The binder covers a mostly helical surface of a SCAN box domain-containing protein from Silurus, where aromatic and aliphatic side chains lie among charged and polar ones.

Target sequence: MEPTYLVMFYKQNLPLFSVTQREKRRRTLLALTRAEAEEQRIISDLHHQMFLSLNLSDAGDPFTFAKLLQNASEGWLLPREFESWLLPQKCEARRFIEPIIMELFLARLPEQTAGWTRHHQPATLIEAAHLASKHLTCHNVSFLI

Starting minibinder, 63 residues: SDEEFNRTLNELNDLINQMGDTEDARILFELARKAVILQAQGHTDAGIELLRALIRVARRILQ

The predicted pose of the binder on its target:
Amino acid sequence: MEPTYLVMFYKQNLPLFSVTQREKRRRTLLALTRAEAEEQRIISDLHHQMFLSLNLSDAGDPFTFAKLLQNASEGWLLPREFESWLLPQKCEARRFIEPIIMELFLARLPEQTAGWTRHHQPATLIEAAHLASKHLTCHNVSFLI
Amino acid sequence: SDEEFNRTLNELNDLINQMGDTEDARILFELARKAVILQAQGHTDAGIELLRALIRVARRILQ
């Protein structure tokens, strides 16, 4: 499957792949049928593939890129629901993931846009996407910095 | 390259050691294991990217 088709498929199905929507199913993981367990494995593989290959160009804009990257990163980097019971401070891993997603977002932007965005010290990924969008828009209107 | 990965991993390990026996250190160590998995799968550049993100987070915690 070409990378563009994978991103389009992931975007079209983002509500199904969202970590938030999947939290409603974690209490039933112990009772999952074989078909449901296979579905979870396929979704985890999609998160992993997206984490590896996602870029701004395929996403189309910084807001979509940020949303897709956050979902893929949370889906792959966070401990599986049962493994999160084994980590000290079970909910604290999510707090650490968000700054890491910010750094991954910045690492995959064009260098000048990343530098400008980082300089403004965004507090959230949404703020970073807004800043990146502003810089890219100014860059694309025939005025060079 | 595998040399760059190892240098980057050593830098992160030094920062984690500076944090001592803390929950922050444990969480960062578990995330560093994800980067090692990426390298083992042949995705060395993605592993380095993750390690660099972890280093930036570690430095903010230590500052």

The binder's second helix runs across target His48, Trp76, Leu77 and Phe96, while its third follows the target helix from Phe96 to Arg108. We rank a series of variants, each made from and compared with the best design so far, the incumbent. Every verdict on binding is computed from predicted structures, and nothing is measured.

## Design 1: L31F

Binder Leu31, in the second helix, rests against target Leu77. Assessed for binding to the target, the L31F variant is predicted to bind far more strongly than the start, and becomes the incumbent. In a shifted pose, the ring keeps that contact and also reaches target Leu78, Phe96, Ile97 and Ile100. It probably fills a hydrophobic hollow that leucine leaves partly empty.

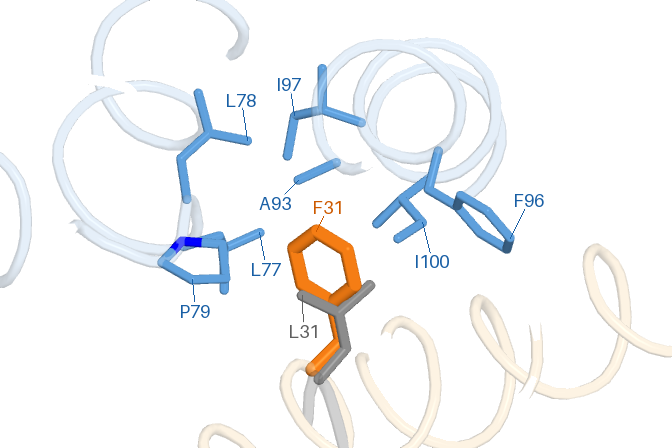
L31F among target Leu77, Leu78, Phe96, Ile97 and Ile100, with the old side chain gray, the new one orange and target residues blue. In every panel, a dashed line is a polar contact in that particular model; the discussion ignores those that don't recur across predictions.

## Design 2: E23D+H43R

Binder Glu23, in the second helix, has no consistent partner, while loop residue His43 touches target Leu52. Honestly, this mutant looks like a large step backward in the predictions. Asp23 stays unengaged, and Arg43 keeps the leucine contact and adds a salt bridge to target Asp45. Binder Ile37 gains target Thr33 and Ala37, but binder Gln41 loses its hydrogen bond to target His48. These contacts do not explain so large a drop, and neither replacement can be blamed alone.

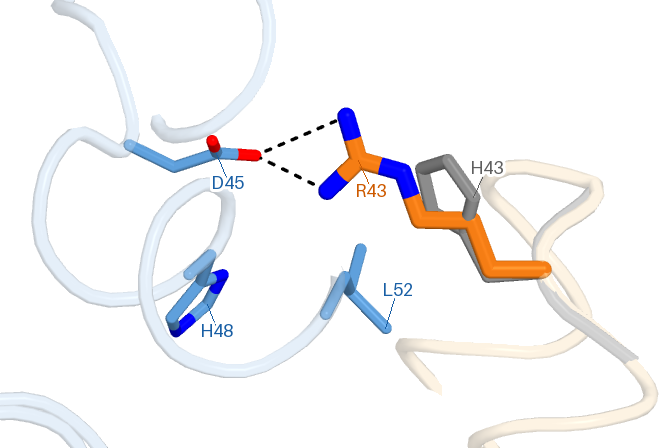
H43R beside target Asp45, His48 and Leu52, with the old binder overlaid on the new pose.

## Design 3: L38N

Binder Leu38, in the second helix, leans on target Trp76. As for L38N, the binder is expected to bind about as well as before, so the incumbent stays. Asn38 keeps that contact and hydrogen-bonds to target His48, while binder Gln41 loses its own bond there. The pose shifts and binder Leu50 meets target Trp76. One polar partner seems simply to stand in for another.

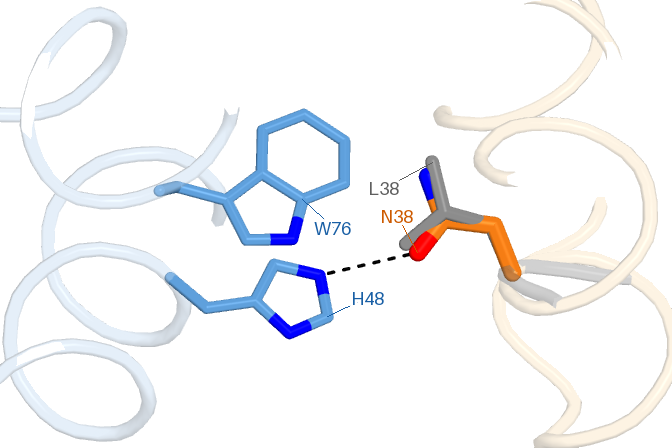
L38N, overlaid near target His48 and Trp76.

## Design 4: L38F

The same leucine beside target Trp76 now becomes aromatic. The variant is predicted to bind less strongly than the incumbent. Phe38 touches target His48, Phe51 and Trp76, and binder Leu50 again reaches the tryptophan. Wider contact is not necessarily better contact: the pose shifts, and making room for the ring may spoil the fit elsewhere.

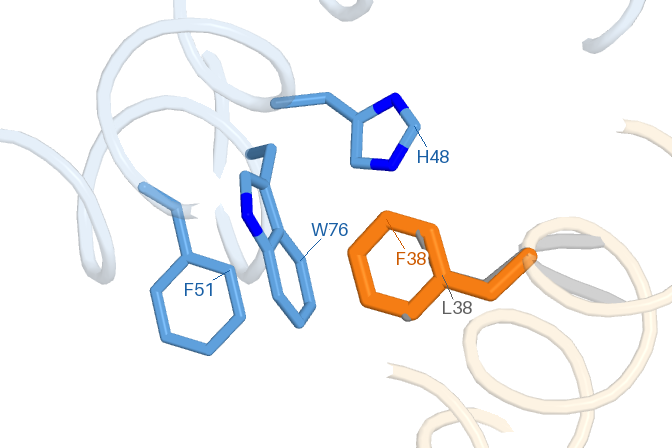
L38F, overlaid near target His48, Phe51 and Trp76.

## Design 5: E49D

Binder Glu49, in the third helix, lies against target Leu104, Ala107 and Arg108, forming a salt bridge with the arginine. In the model, E49D looks like a severe setback. The binder can no longer be placed reliably, so new contacts cannot be read. Aspartate keeps the charge but is a methylene shorter, which suggests that reach matters here.

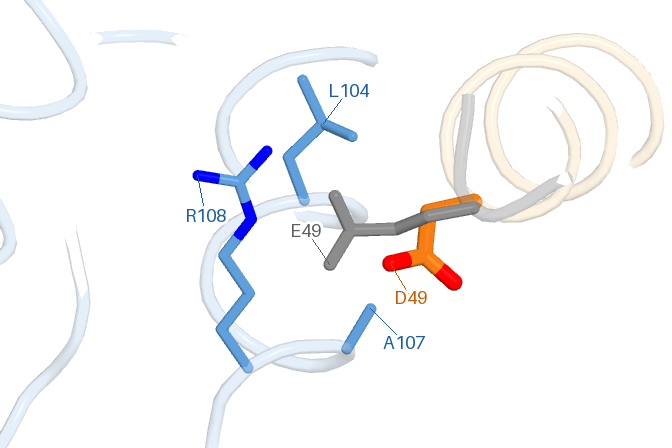
E49D with target Leu104, Ala107 and Arg108.

## Design 6: F31W+E49I

Binder Phe31 sits in the hollow around target Leu77 and Ile100, and binder Glu49 pairs with target Arg108. With both replaced, predicted binding ends up far worse. Trp31 hydrogen-bonds to the backbone of target Leu77 and gains Ala93, but loses Leu78 and Ile97. Ile49 retains only target Ala107. As the pose shifts, binder Leu28 leaves target Phe96, and binder Arg60 loses its salt bridge to target Glu103. An oversized ring, the missing charge or both could be responsible.

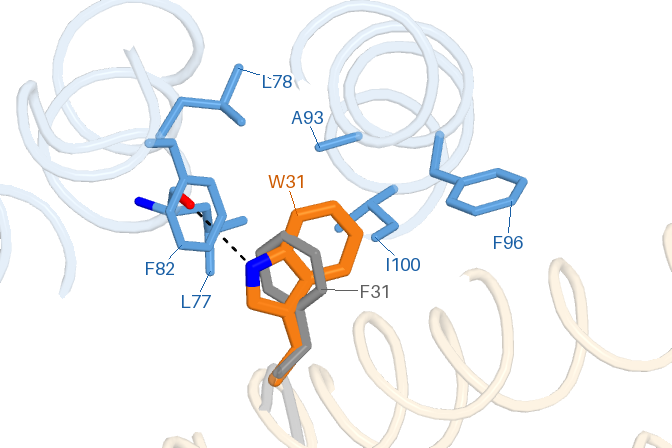
F31W, overlaid among target Leu77, Leu78, Ala93, Phe96 and Ile100.

## Design 7: L28F

Binder Leu28, in the second helix, contacts target Phe96. The L28F variant is computed to bind more strongly, and the incumbent now carries L31F+L28F. The pose adjusts, but the partner remains the same. A plausible reason is that an aromatic ring offers the target's phenylalanine a broader, better-matched surface than leucine does.

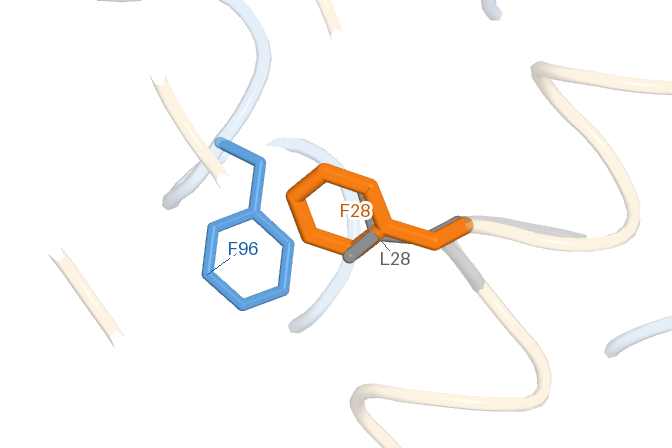
L28F, overlaid beside target Phe96.

## Design 8: L9Y+Q41R

Binder Leu9, in the first helix, grazes target Leu6, while Gln41, in the second, hydrogen-bonds to target His48. Honestly, the modelled mutant looks like a step backward. In a shifted pose, Tyr9 meets target Phe9, whereas Arg41 gives up the hydrogen bond and only brushes target Glu36, Gln40 and Ile43. Losing the bond may outweigh the aromatic contact, though the two replacements are not tested separately.

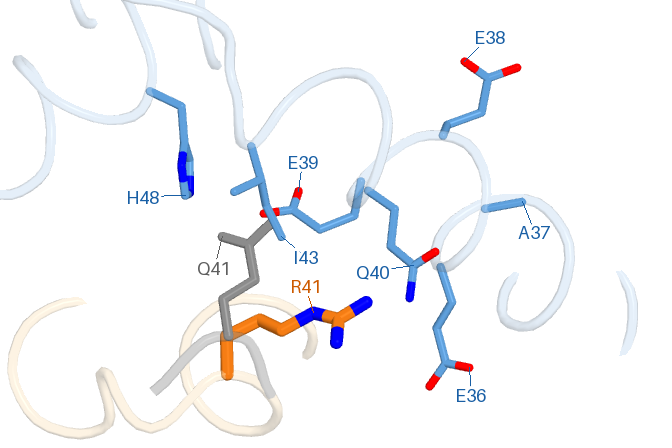
Q41R near target Glu36, Gln40, Ile43 and His48.

## Design 9: L38D

In this incumbent, binder Leu38 touches target Leu52 and Trp76. As for L38D, predicted binding ends up much as before, and the replacement is not kept. Asp38 hydrogen-bonds to target His48 in place of binder Gln41 and still touches target Trp76, which binder Leu50 also reaches as the pose shifts. As with asparagine, gains and losses appear to cancel.

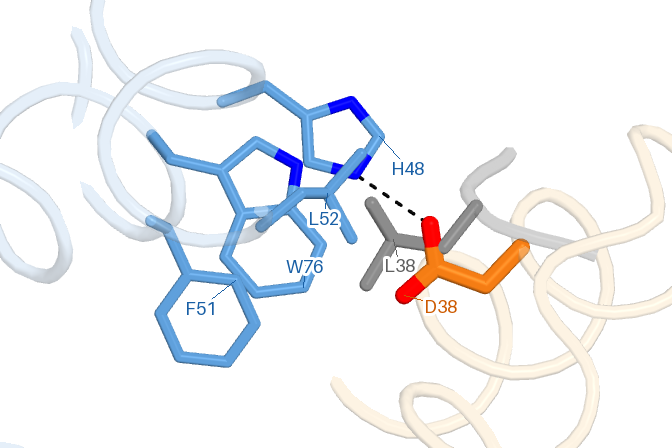
L38D with target His48, Phe51, Leu52 and Trp76.

## Design 10: N10Y+R56K

Binder Asn10, in the first helix, makes no lasting contact. Arg56, in the third, forms a salt bridge with target Glu103 and lies against the like-charged target Arg118. This variant is expected to bind less strongly than the incumbent. The pose shifts, and Tyr10 skims target Thr4 and Tyr5. Lys56 keeps the bridge and stays near the target arginine's charge, but no longer packs against it. That lost packing may matter, although the tyrosine could share the blame.

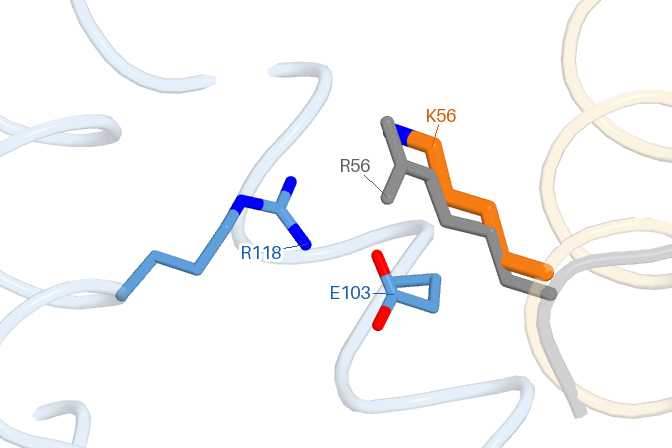
R56K with target Glu103 and Arg118.

## Design 11: I37E

Binder Ile37, in the second helix, only just reaches target Ala37. The I37E mutant looks like a wash in the predictions, leaving the incumbent in place. Glu37 finds no regular partner, while a shift in pose brings binder Leu50 against target Trp76. The position probably contributes too little for the new charge to matter.

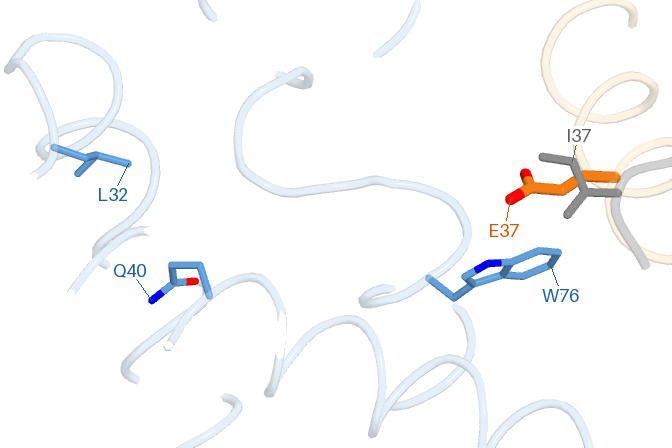
I37E near target Leu32, Gln40 and Trp76.

## Design 12: A53M

Binder Ala53, in the third helix, sits against target Glu103 and Leu104. With A53M, the binder ends up with far worse computed binding. No trustworthy pose emerges. The likely reason is steric: where helices approach closely enough for an alanine methyl to make contact, methionine may have nowhere to go.

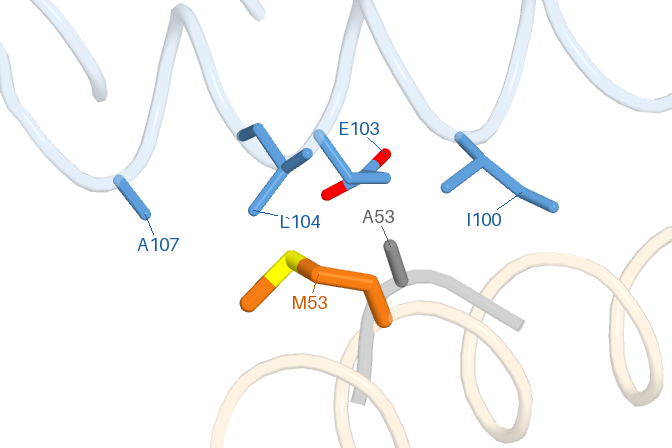
A53M with target Ile100, Glu103, Leu104 and Ala107.

## Design 13: N6E

Binder Asn6, in the first helix, has no stable contact with the target. The N6E variant is predicted to bind about as strongly as the incumbent, which is retained. Although the pose shifts, Glu6 is equally unengaged, and its charge presumably remains in water.

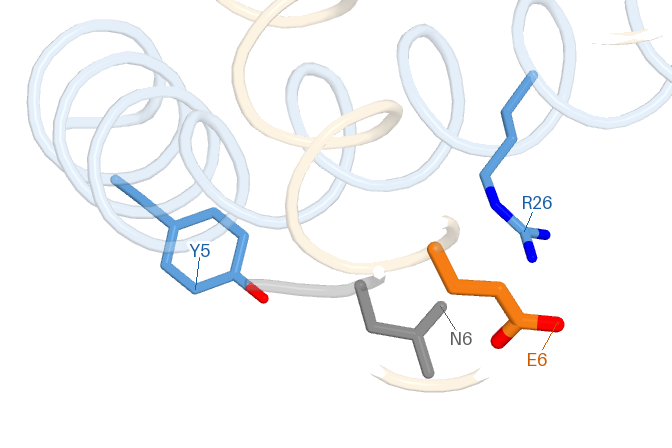
N6E near target Tyr5 and Arg26.

## Design 14: E23D+V57L

Binder Glu23 grazes target Gln89, and Val57, in the third helix, rests on target Pro99 and Ile100. Honestly, the prediction looks like a big step backward. Both new side chains keep the old partners, so the contacts offer no explanation. Leucine might crowd the interface, or aspartate might weaken its helix, but this design cannot separate the possibilities.

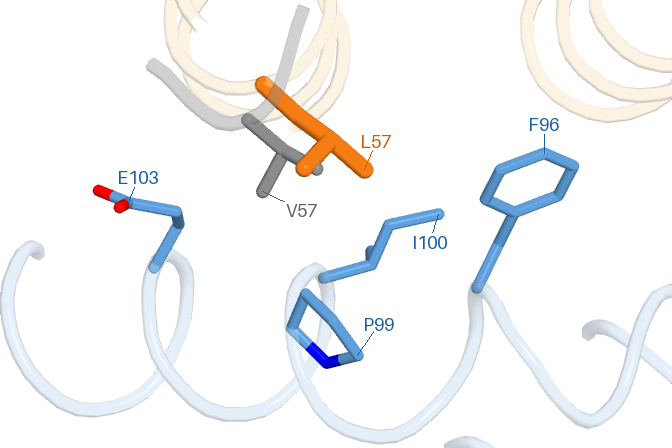
V57L with target Phe96, Pro99, Ile100 and Glu103.

## Design 15: L38D+I61A

Binder Leu38 touches target Leu52 and Trp76, while Ile61, near the end of the third helix, touches target Phe96. As for this pair, the binder is predicted to bind better, and both replacements enter the incumbent. In the shifted pose, Asp38 gives up leucine's packing and takes over the hydrogen bond to target His48 from binder Gln41. Ala61 still meets target Phe96.

L38D alone is neutral on the same background, so the gain points to I61A, by itself or together with the aspartate. Perhaps the smaller side chain lets the binder settle more comfortably around the target's ring.

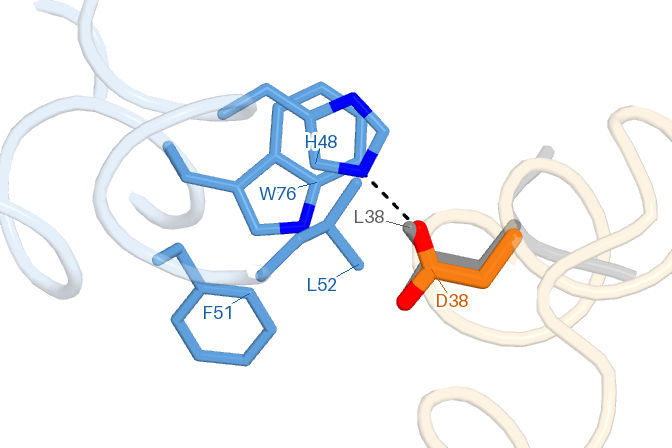
L38D beside target His48, Phe51, Leu52 and Trp76.

## Design 16: K34I

Binder Lys34, in the second helix, lies along target Trp76 and Leu77 and hydrogen-bonds to the tryptophan's backbone. The K34I variant is computed to bind less strongly than the incumbent. The pose shifts, and Ile34 keeps both neighbours but loses the bond. Lysine probably suits this spot because it combines a greasy stem with a tip that donates hydrogen bonds.

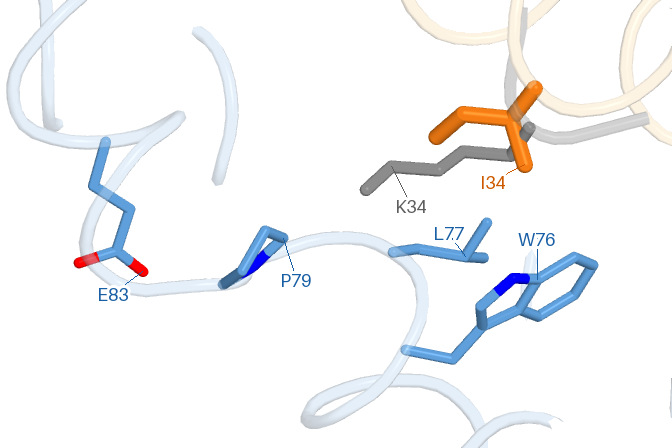
K34I with target Trp76, Leu77, Pro79 and Glu83.

## Design 17: R26M

Binder Arg26, in the second helix, lightly touches target Gln89. In the model, R26M looks like a wash, and it is not carried forward. The pose shifts and Met26 meets target Lys24. Binder Leu9 reaches target Phe9, and target Asn13 gains a hydrogen bond from binder Asn13 and contact with binder Phe29. These peripheral additions apparently bring little net benefit.

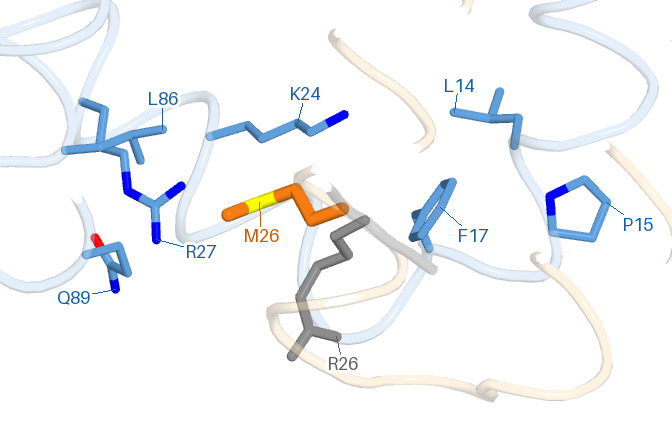
R26M near target Phe17, Lys24, Arg27 and Gln89.

## Design 18: N13D+E23H

Binder Asn13, in the first helix, has no steady partner, and binder Glu23 brushes target Gln89. With this pair, predicted binding ends up far worse. The binder adopts a different pose, in which neither new residue holds on to the target. Local contacts do not account for the loss. Every pair that alters binder Glu23 fares badly, which is suggestive, but that position is never changed alone.

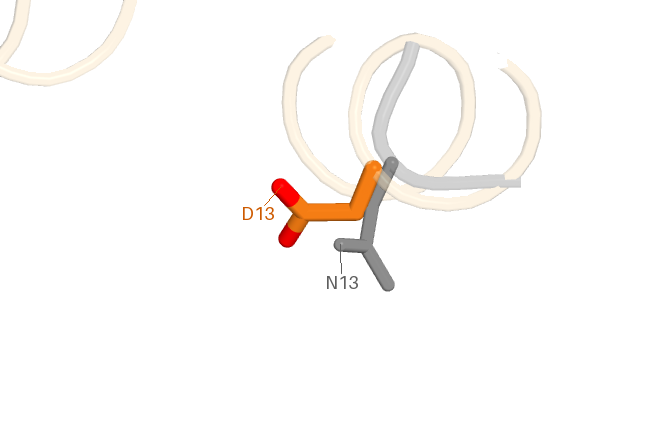
N13D with the old binder overlaid on the new pose and no target residue near enough to draw.

## What the target asks of a binder

The highest-ranked variant is design 15, carrying L28F+L31F+L38D+I61A. It is predicted to bind far better than the start, and its interface is modelled with confidence.

Its sequence: SDEEFNRTLNELNDLINQMGDTEDARIFFEFARKAVIDQAQGHTDAGIELLRALIRVARRALQ

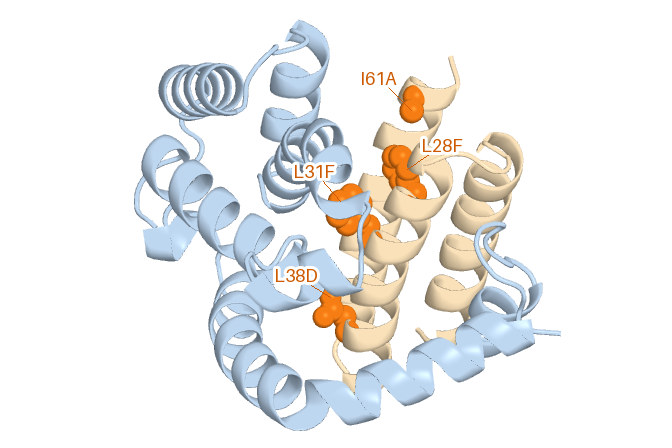
The whole final complex, with the target pale blue, the binder pale orange and side chains that differ from the start as orange spheres.

The predictions favor a closely fitted hydrophobic centre. Phenylalanine at binder position 31 reaches between target Leu77, Leu78, Ile97 and Ile100, and another at binder position 28 meets target Phe96. Along the binder's third helix they favor compact side chains: alanine at 53 and, on evidence from paired replacements, valine at 57 and alanine at 61.

Around this centre they favor polar groups with enough reach: binder Glu49 for target Arg108, binder Lys34 for the backbone of target Trp76 and, less certainly, binder Arg56 for target Glu103. Target His48 can take its hydrogen bond from binder position 38 or 41, while binder positions 6, 26 and 37 tolerate the replacements tried.

In the binder, the predictions argue against bulk at 53, a shorter acid at 49, phenylalanine at 38 and a purely hydrophobic residue at 34, and they suggest caution in changing Glu23.